Designing a minibinder against a DUF2442 domain

A surface that mixes exposed backbone, oily patches and charged side chains poses a problem of matching: a binder must supply hydrogen bonds, nonpolar contact and opposite charges, each in its own place. The target here was such a surface, on a DUF2442 domain-containing protein from Mycobacteriales.

Target sequence: MAVPWPITAVECRGGTVVRIWHADGTVADHDFRYLLGRDGVFAALTAEMTPRAQLVDGTVGWILPDGTVIDLAPDALHAHAVIGQCPGGMCRGWTAEHTVLVRRAE

Starting binder, 85 residues: SRDEREILELLEEFKEIARKFGVEVDFPEGAMVTVNPGLSRELILLFKEYHRRLYRAAYLAKDPDPEEVRRIVEEFKRELEKLLQ

This is the structural model for those sequences.
């Protein structure tokens, strides 16, 4: 296993806020409002759907009525929660205002 | 930069292959959209695994290395061929 932090549980906290548990013990609240109103892969995601986030094979995602699945890699969510900024490389523009670290990994 | 352009081209290659199977990939936010309800679970998991590995190599690594990204894409192609046999 190349990554020790697959998502193990998902809980909607109200509105667009979702609590994410990772296998390494990390827990963070992500406000997915920043994904709304965007083109491309996120075009089908609506504010009404964000509280329907669920666990999808170690990721967090949404299953649309037509069977389409939108999911997010745990690596991105984990890095933003733990590091609190873009960790380097080609990551750009992410801001910590939408993520609250609830519990650090042991 | 030239390294970033090379990496983006490699990521586009992965995205183009995934699209043939009904999978749309976004790297900046780490998202994958599967629009093909008939896609096998094995293929879905393969795309998820390599999307995650490419995200780590390109977006999480402090100094992303185009050769590392290339190795991952080439490995993905080999694993995909195995599943399609």

All structures and binding effects described here came from computer prediction, with none measured in a laboratory.

In the starting model, the binder's second strand hydrogen-bonded to the backbone of target Val69, Asp71 and Ala73. Its second helix faced the target's Asp57, Asp71 and Asp75, and both of its first two helices touched target Met90. Every edit below was made in the binder, and each mutant was compared with the current lead, initially the starting design.

1. Lys48→Tyr ranked far worse. On the second helix, the lysine had formed a salt bridge with target Asp71, whereas tyrosine lay against target Val3. A backbone hydrogen bond to target Val69 and a salt bridge to Asp57 also disappeared, suggesting that the charge pair helped position its surroundings.

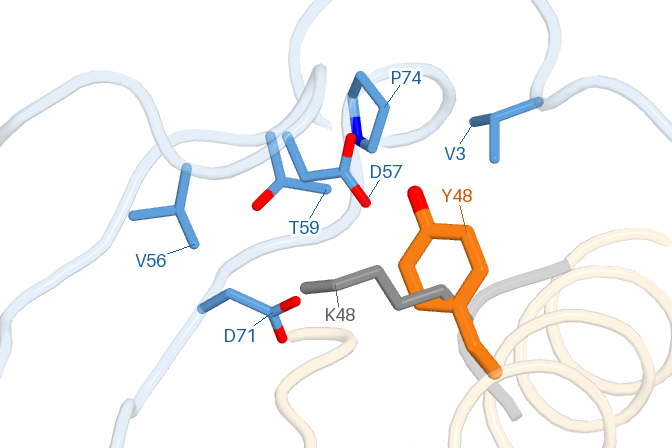
Lys48→Tyr near target Val3, Asp57 and Asp71, with the old side chain in gray, the new one in orange and target residues in blue. Each close-up shows one of several predicted models, with close polar atoms joined by dashes; some don't hold up in repeat predictions, and the text doesn't count them.

2. Tyr59→Leu was predicted to be strongly deleterious. Near the end of the second helix, the ring had rested on target Met90 and Cys91. The mutant could not be placed reliably on the target, perhaps because leucine offered that loop too little flat surface.

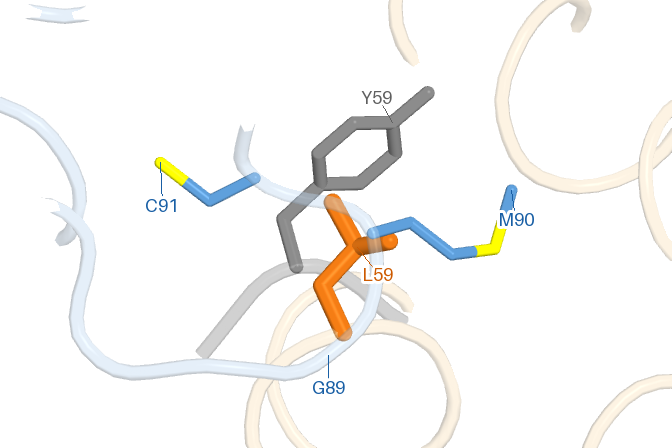
Tyr59→Leu laid onto the earlier design's pose, beside target Gly89, Met90 and Cys91.

3. Ala31→Tyr + Leu60→Gln came out far behind in the prediction. The small strand alanine had touched target Phe42, but tyrosine met Leu72 instead. The helical leucine had covered target Asp75, Ala79 and Pro87, while polar glutamine only grazed Trp5 and Asp75. Either loss of nonpolar fit could have been responsible.

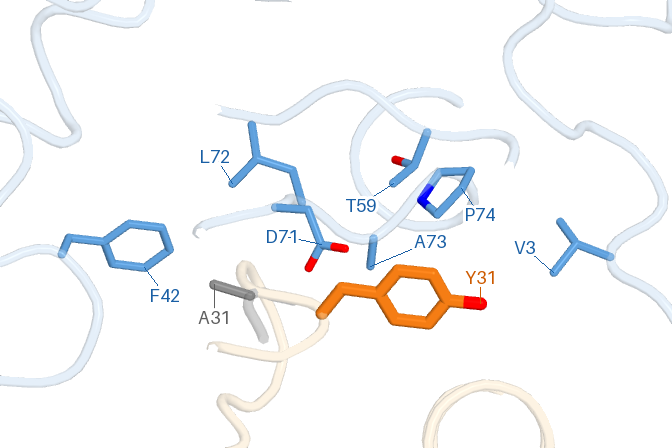
Ala31→Tyr with target Phe42, Leu72 and neighbouring residues.

4. With Arg41→Glu, predicted affinity was lower. This second-helix arginine had paired with target Asp57. Glutamate put a negative charge beside that carboxylate, probably turning attraction into repulsion.

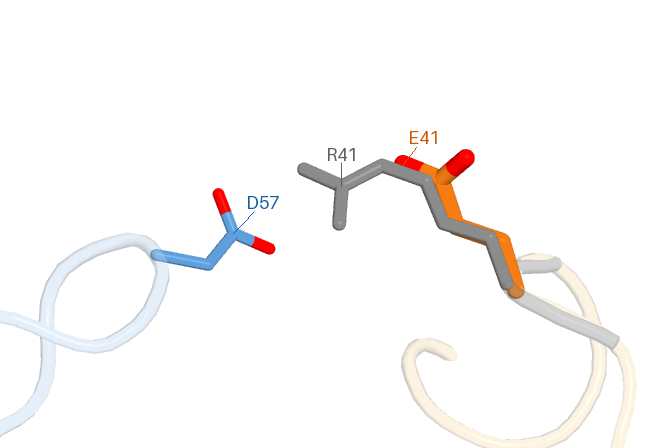
Arg41→Glu beside target Asp57.

5. Asp26→Glu + Thr34→Gly ranked worse. On the first strand, aspartate had leaned on target Val41, and the longer glutamate merely brushed Phe42. Gly34 kept the backbone hydrogen bond to target Val69, but glycine's flexibility suits strands poorly. Binder Glu29 also lost contact with target Leu35 and Phe42, and neither edit could be singled out.

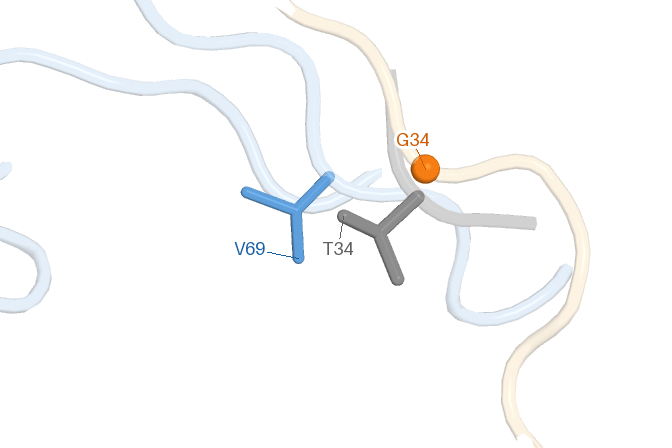
Thr34→Gly opposite target Val69.

6. Leu45→Ala + Arg56→Ala was predicted to be deleterious. Both edits shortened side chains on the second helix. Position 45 no longer reached target Asp57, and position 56 gave up contact with target Trp5 and a salt bridge to Asp75. The methyl groups were presumably too short to replace these interactions.

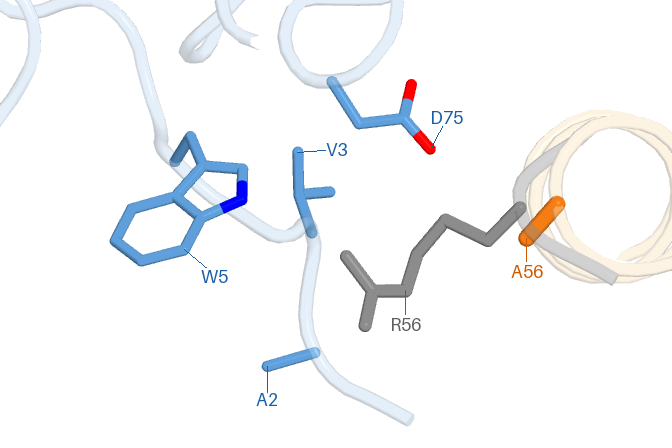
Arg56→Ala near target Trp5 and Asp75.

7. Glu24→Pro + Arg56→Leu came out behind in the prediction. First-strand position 24 hardly met target Val41 before or after. Leucine still touched target Asp75 but could not pair with its charge. The missing salt bridge was one plausible cause, and proline's tendency to disturb strands was another.

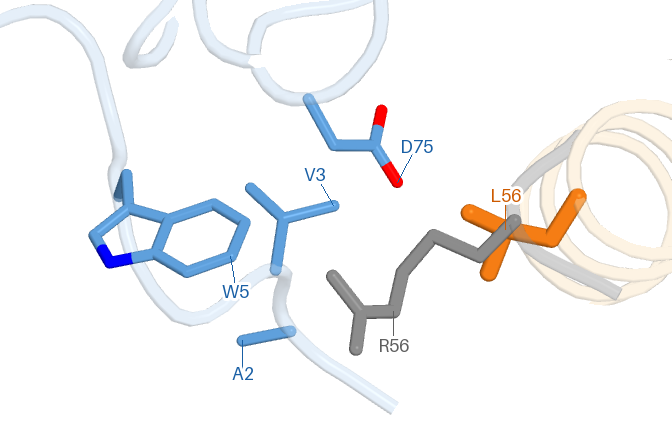
Arg56→Leu with target Val3, Trp5 and Asp75.

8. Val33→Lys ranked better and became the current lead. This second-strand valine had touched target Val41 and Ile70; lysine retained both and added Thr68. No salt bridge formed, so the benefit may have come from its long hydrocarbon stem, which can cover a patch while leaving the charged tip in water. A few contacts elsewhere lapsed, including a backbone bond to target Met90.

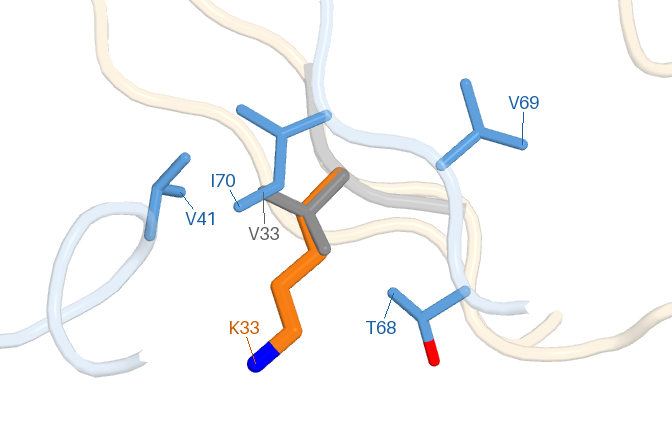
Val33→Lys beside target Val41, Thr68 and Ile70.

9. For Arg56→Lys + Tyr59→Leu, predicted affinity was much lower. Arginine had paired with target Asp75 and tyrosine had rested on Met90, but the mutant had no dependable bound arrangement. Tyr59→Leu alone had done the same earlier, so the result said little about lysine at 56.

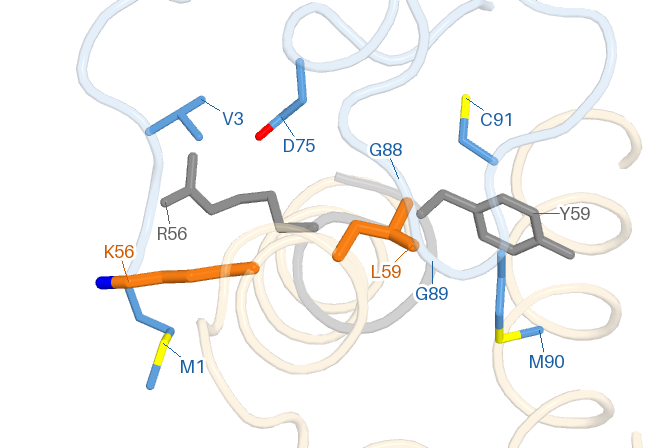
Arg56→Lys + Tyr59→Leu laid onto the earlier design's pose, near target Asp75, Met90 and Cys91.

10. Lys48→Tyr, now made in the Lys33 lead, ranked far worse. The salt bridge to target Asp71 was again lost, and the ring scarcely reached Val3. Seeing this in two backgrounds strengthened the case for a positive charge here.

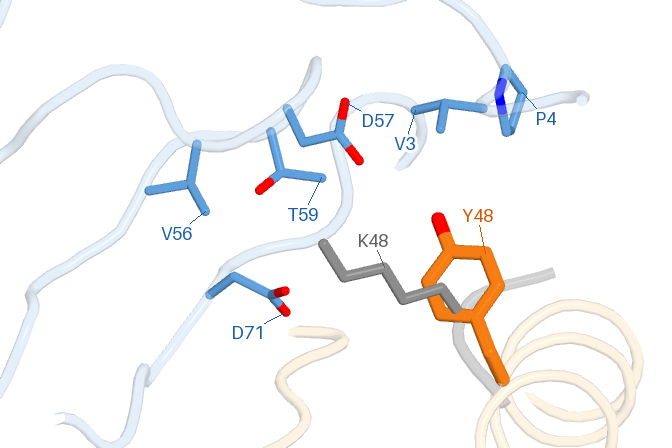
Lys48→Tyr with target Val3, Asp57 and Asp71.

11. Lys33→Arg + Lys62→Arg was predicted to be deleterious. Arg33 kept target Ile70 and gained Leu64 and a salt bridge to Asp66, but left Val41 and Thr68. In the loop after the second helix, Arg62 preserved the backbone bond to target Gly89. The new charge pair may have been worth less than the packing it displaced, although the edits were not separated.

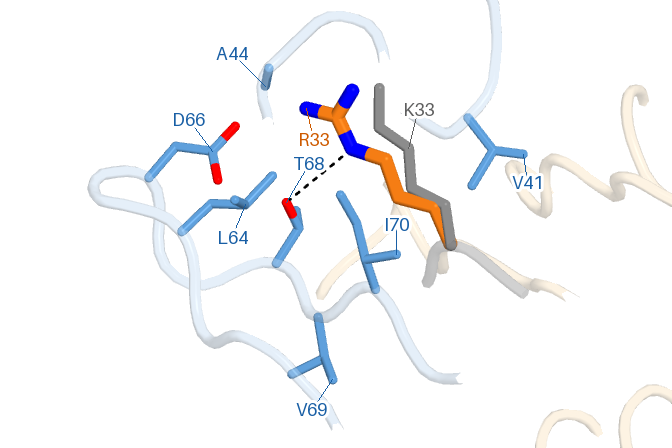
Lys33→Arg among target Val41, Leu64, Asp66, Thr68 and Ile70.

12. Glu24→Tyr + Leu60→Ile came out ahead in the prediction, and both edits were carried forward. Like the glutamate, Tyr24 only skimmed target Val41. Isoleucine kept target Asp75 and Ala79 and recovered the Pro87 contact that leucine no longer made in the current lead. Binder Tyr59 gained contact with target Cys91 and a backbone bond to Gly88, while binder Lys62 lost its bond to Gly89. A closer fit to this loop was plausible, but the credit belonged to the pair.

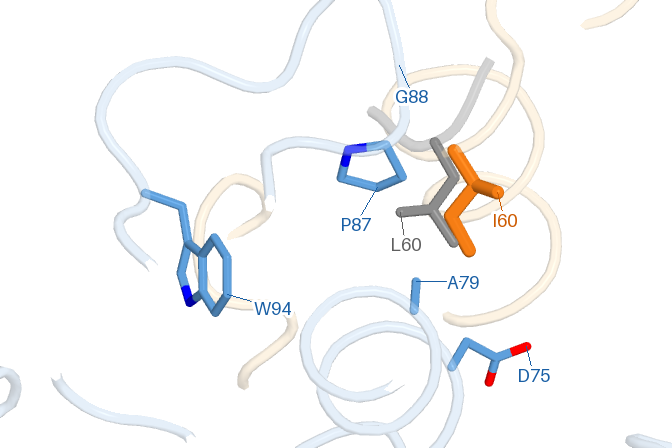
Leu60→Ile beside target Asp75, Ala79 and Pro87.

13. Asp26→Glu + Tyr55→Trp ranked far worse. Glutamate retained target Val41 but lost Phe42. On the second helix, tryptophan extended tyrosine's contact with target Ala76 to Asp75, Ala79 and His80, while binder Ile60 lost Asp75. The larger ring may have crowded that area, although Glu26 had also appeared in an earlier unfavourable pair.

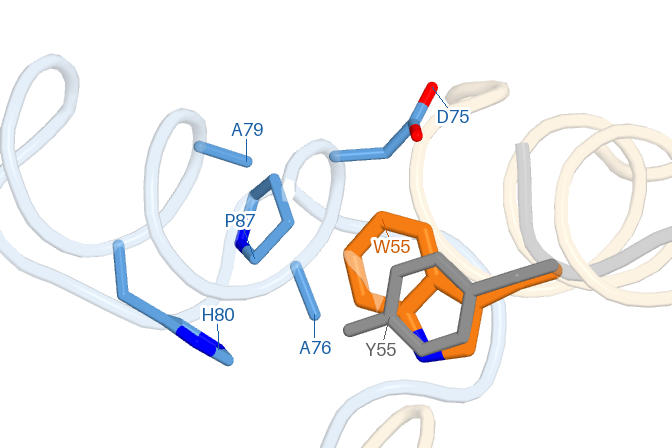
Tyr55→Trp against target Asp75, Ala76, Ala79 and His80.

14. With Arg52→Trp + Ala61→Ser, predicted affinity was higher, and this mutant became the current lead. Midway along the second helix, arginine had touched target Val3, Pro74 and Asp75, though its original salt bridge had already gone. Tryptophan spread over target Val3, Pro4, Thr59, Ala73 and Pro74, a largely nonpolar patch suited to a broad ring. Loop residue Ser61 kept alanine's backbone bond to target Gly89. The contacts pointed toward tryptophan as the cause, but it was not tested alone.

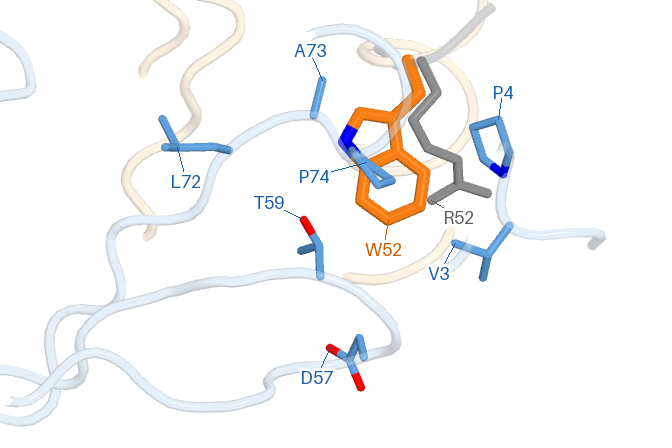
Arg52→Trp among target Val3, Pro4, Thr59, Ala73 and Pro74.

15. Tyr24→Met + Thr34→Tyr was predicted to be neutral and was not kept. Methionine settled against target Gly40 in place of tyrosine's glancing contact with Val41. Tyr34 preserved the backbone bond to target Val69 and added side-chain contact there. Why the extra contacts brought no gain was unclear.

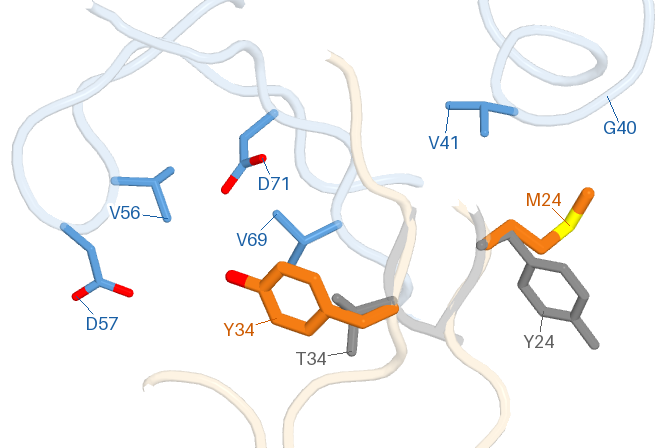
Tyr24→Met + Thr34→Tyr near target Gly40, Val41 and Val69.

16. Tyr24→His + Ala31→Ser came out far behind in the prediction. Histidine remained marginal at target Val41. Serine kept alanine's contact with target Phe42 and added Val41, but binder Asp26 and Glu29 both lost Phe42. A hydroxyl may have been unwelcome on this oily patch, though histidine could have contributed.

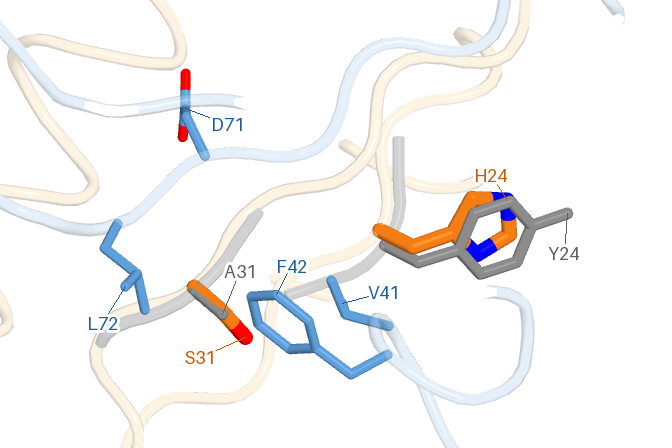
Tyr24→His + Ala31→Ser beside target Val41 and Phe42.

17. Gly30→Met + Lys48→His ranked far worse. On the second strand, methionine kept the backbone bond to target Ala73 and added packing on Ala73 and Ala76. Histidine, shorter than lysine and mostly uncharged, replaced salt bridges to target Asp57 and Asp71 with a hydrogen bond to Asp71. This fitted the results for tyrosine at 48, although a cost from replacing glycine remained possible.

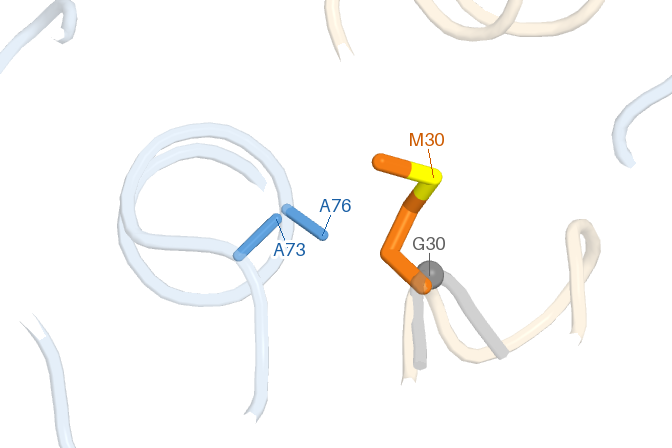
Gly30→Met next to target Ala73 and Ala76.

The best design overall was mutant 14, carrying Glu24→Tyr + Val33→Lys + Arg52→Trp + Leu60→Ile + Ala61→Ser. It ranked far better than the start, and its interface was predicted with confidence.

Final binder: SRDEREILELLEEFKEIARKFGVYVDFPEGAMKTVNPGLSRELILLFKEYHWRLYRAAYISKDPDPEEVRRIVEEFKRELEKLLQ

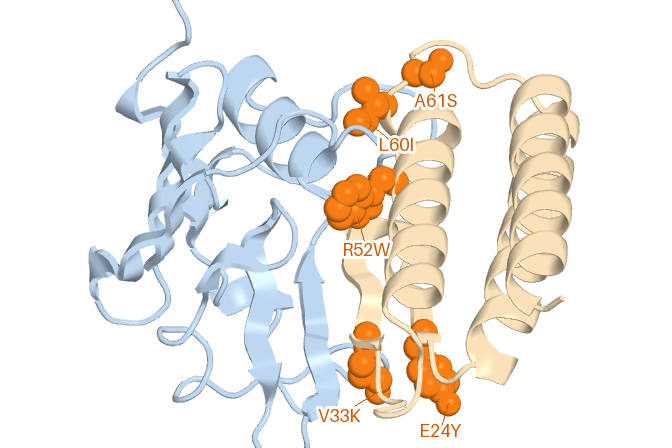
The final complex, with the target in pale blue, the binder in pale orange and side chains that differ from the start as orange spheres.

The predictions favoured a binder whose positions 30, 32 and 34 paired with the target's backbone, with lysine at 33 lying across target Val41, Thr68 and Ile70. They favoured positive charges at binder positions 41 and 48, facing target Asp57 and Asp71, and less certainly at 56, facing Asp75. Tyrosine at 59 was preferred against target Met90 and Cys91, a loop also held by the binder's unedited first helix. Evidence from paired edits supported alanine at 31 against target Phe42, tryptophan at 52 on the patch around target Val3 and Pro74, and isoleucine at 60 by target Ala79 and Pro87.

The clearest things to avoid, according to the predictions, were removing the charge at 48, reversing it at 41 and replacing the ring at 59 with leucine. More tentatively, they disfavoured a larger or polar residue at 31, glutamate at 26, tryptophan at 55 and glutamine at 60. Added contacts did not reliably improve a design, especially when established charge pairs or nonpolar packing were lost in exchange.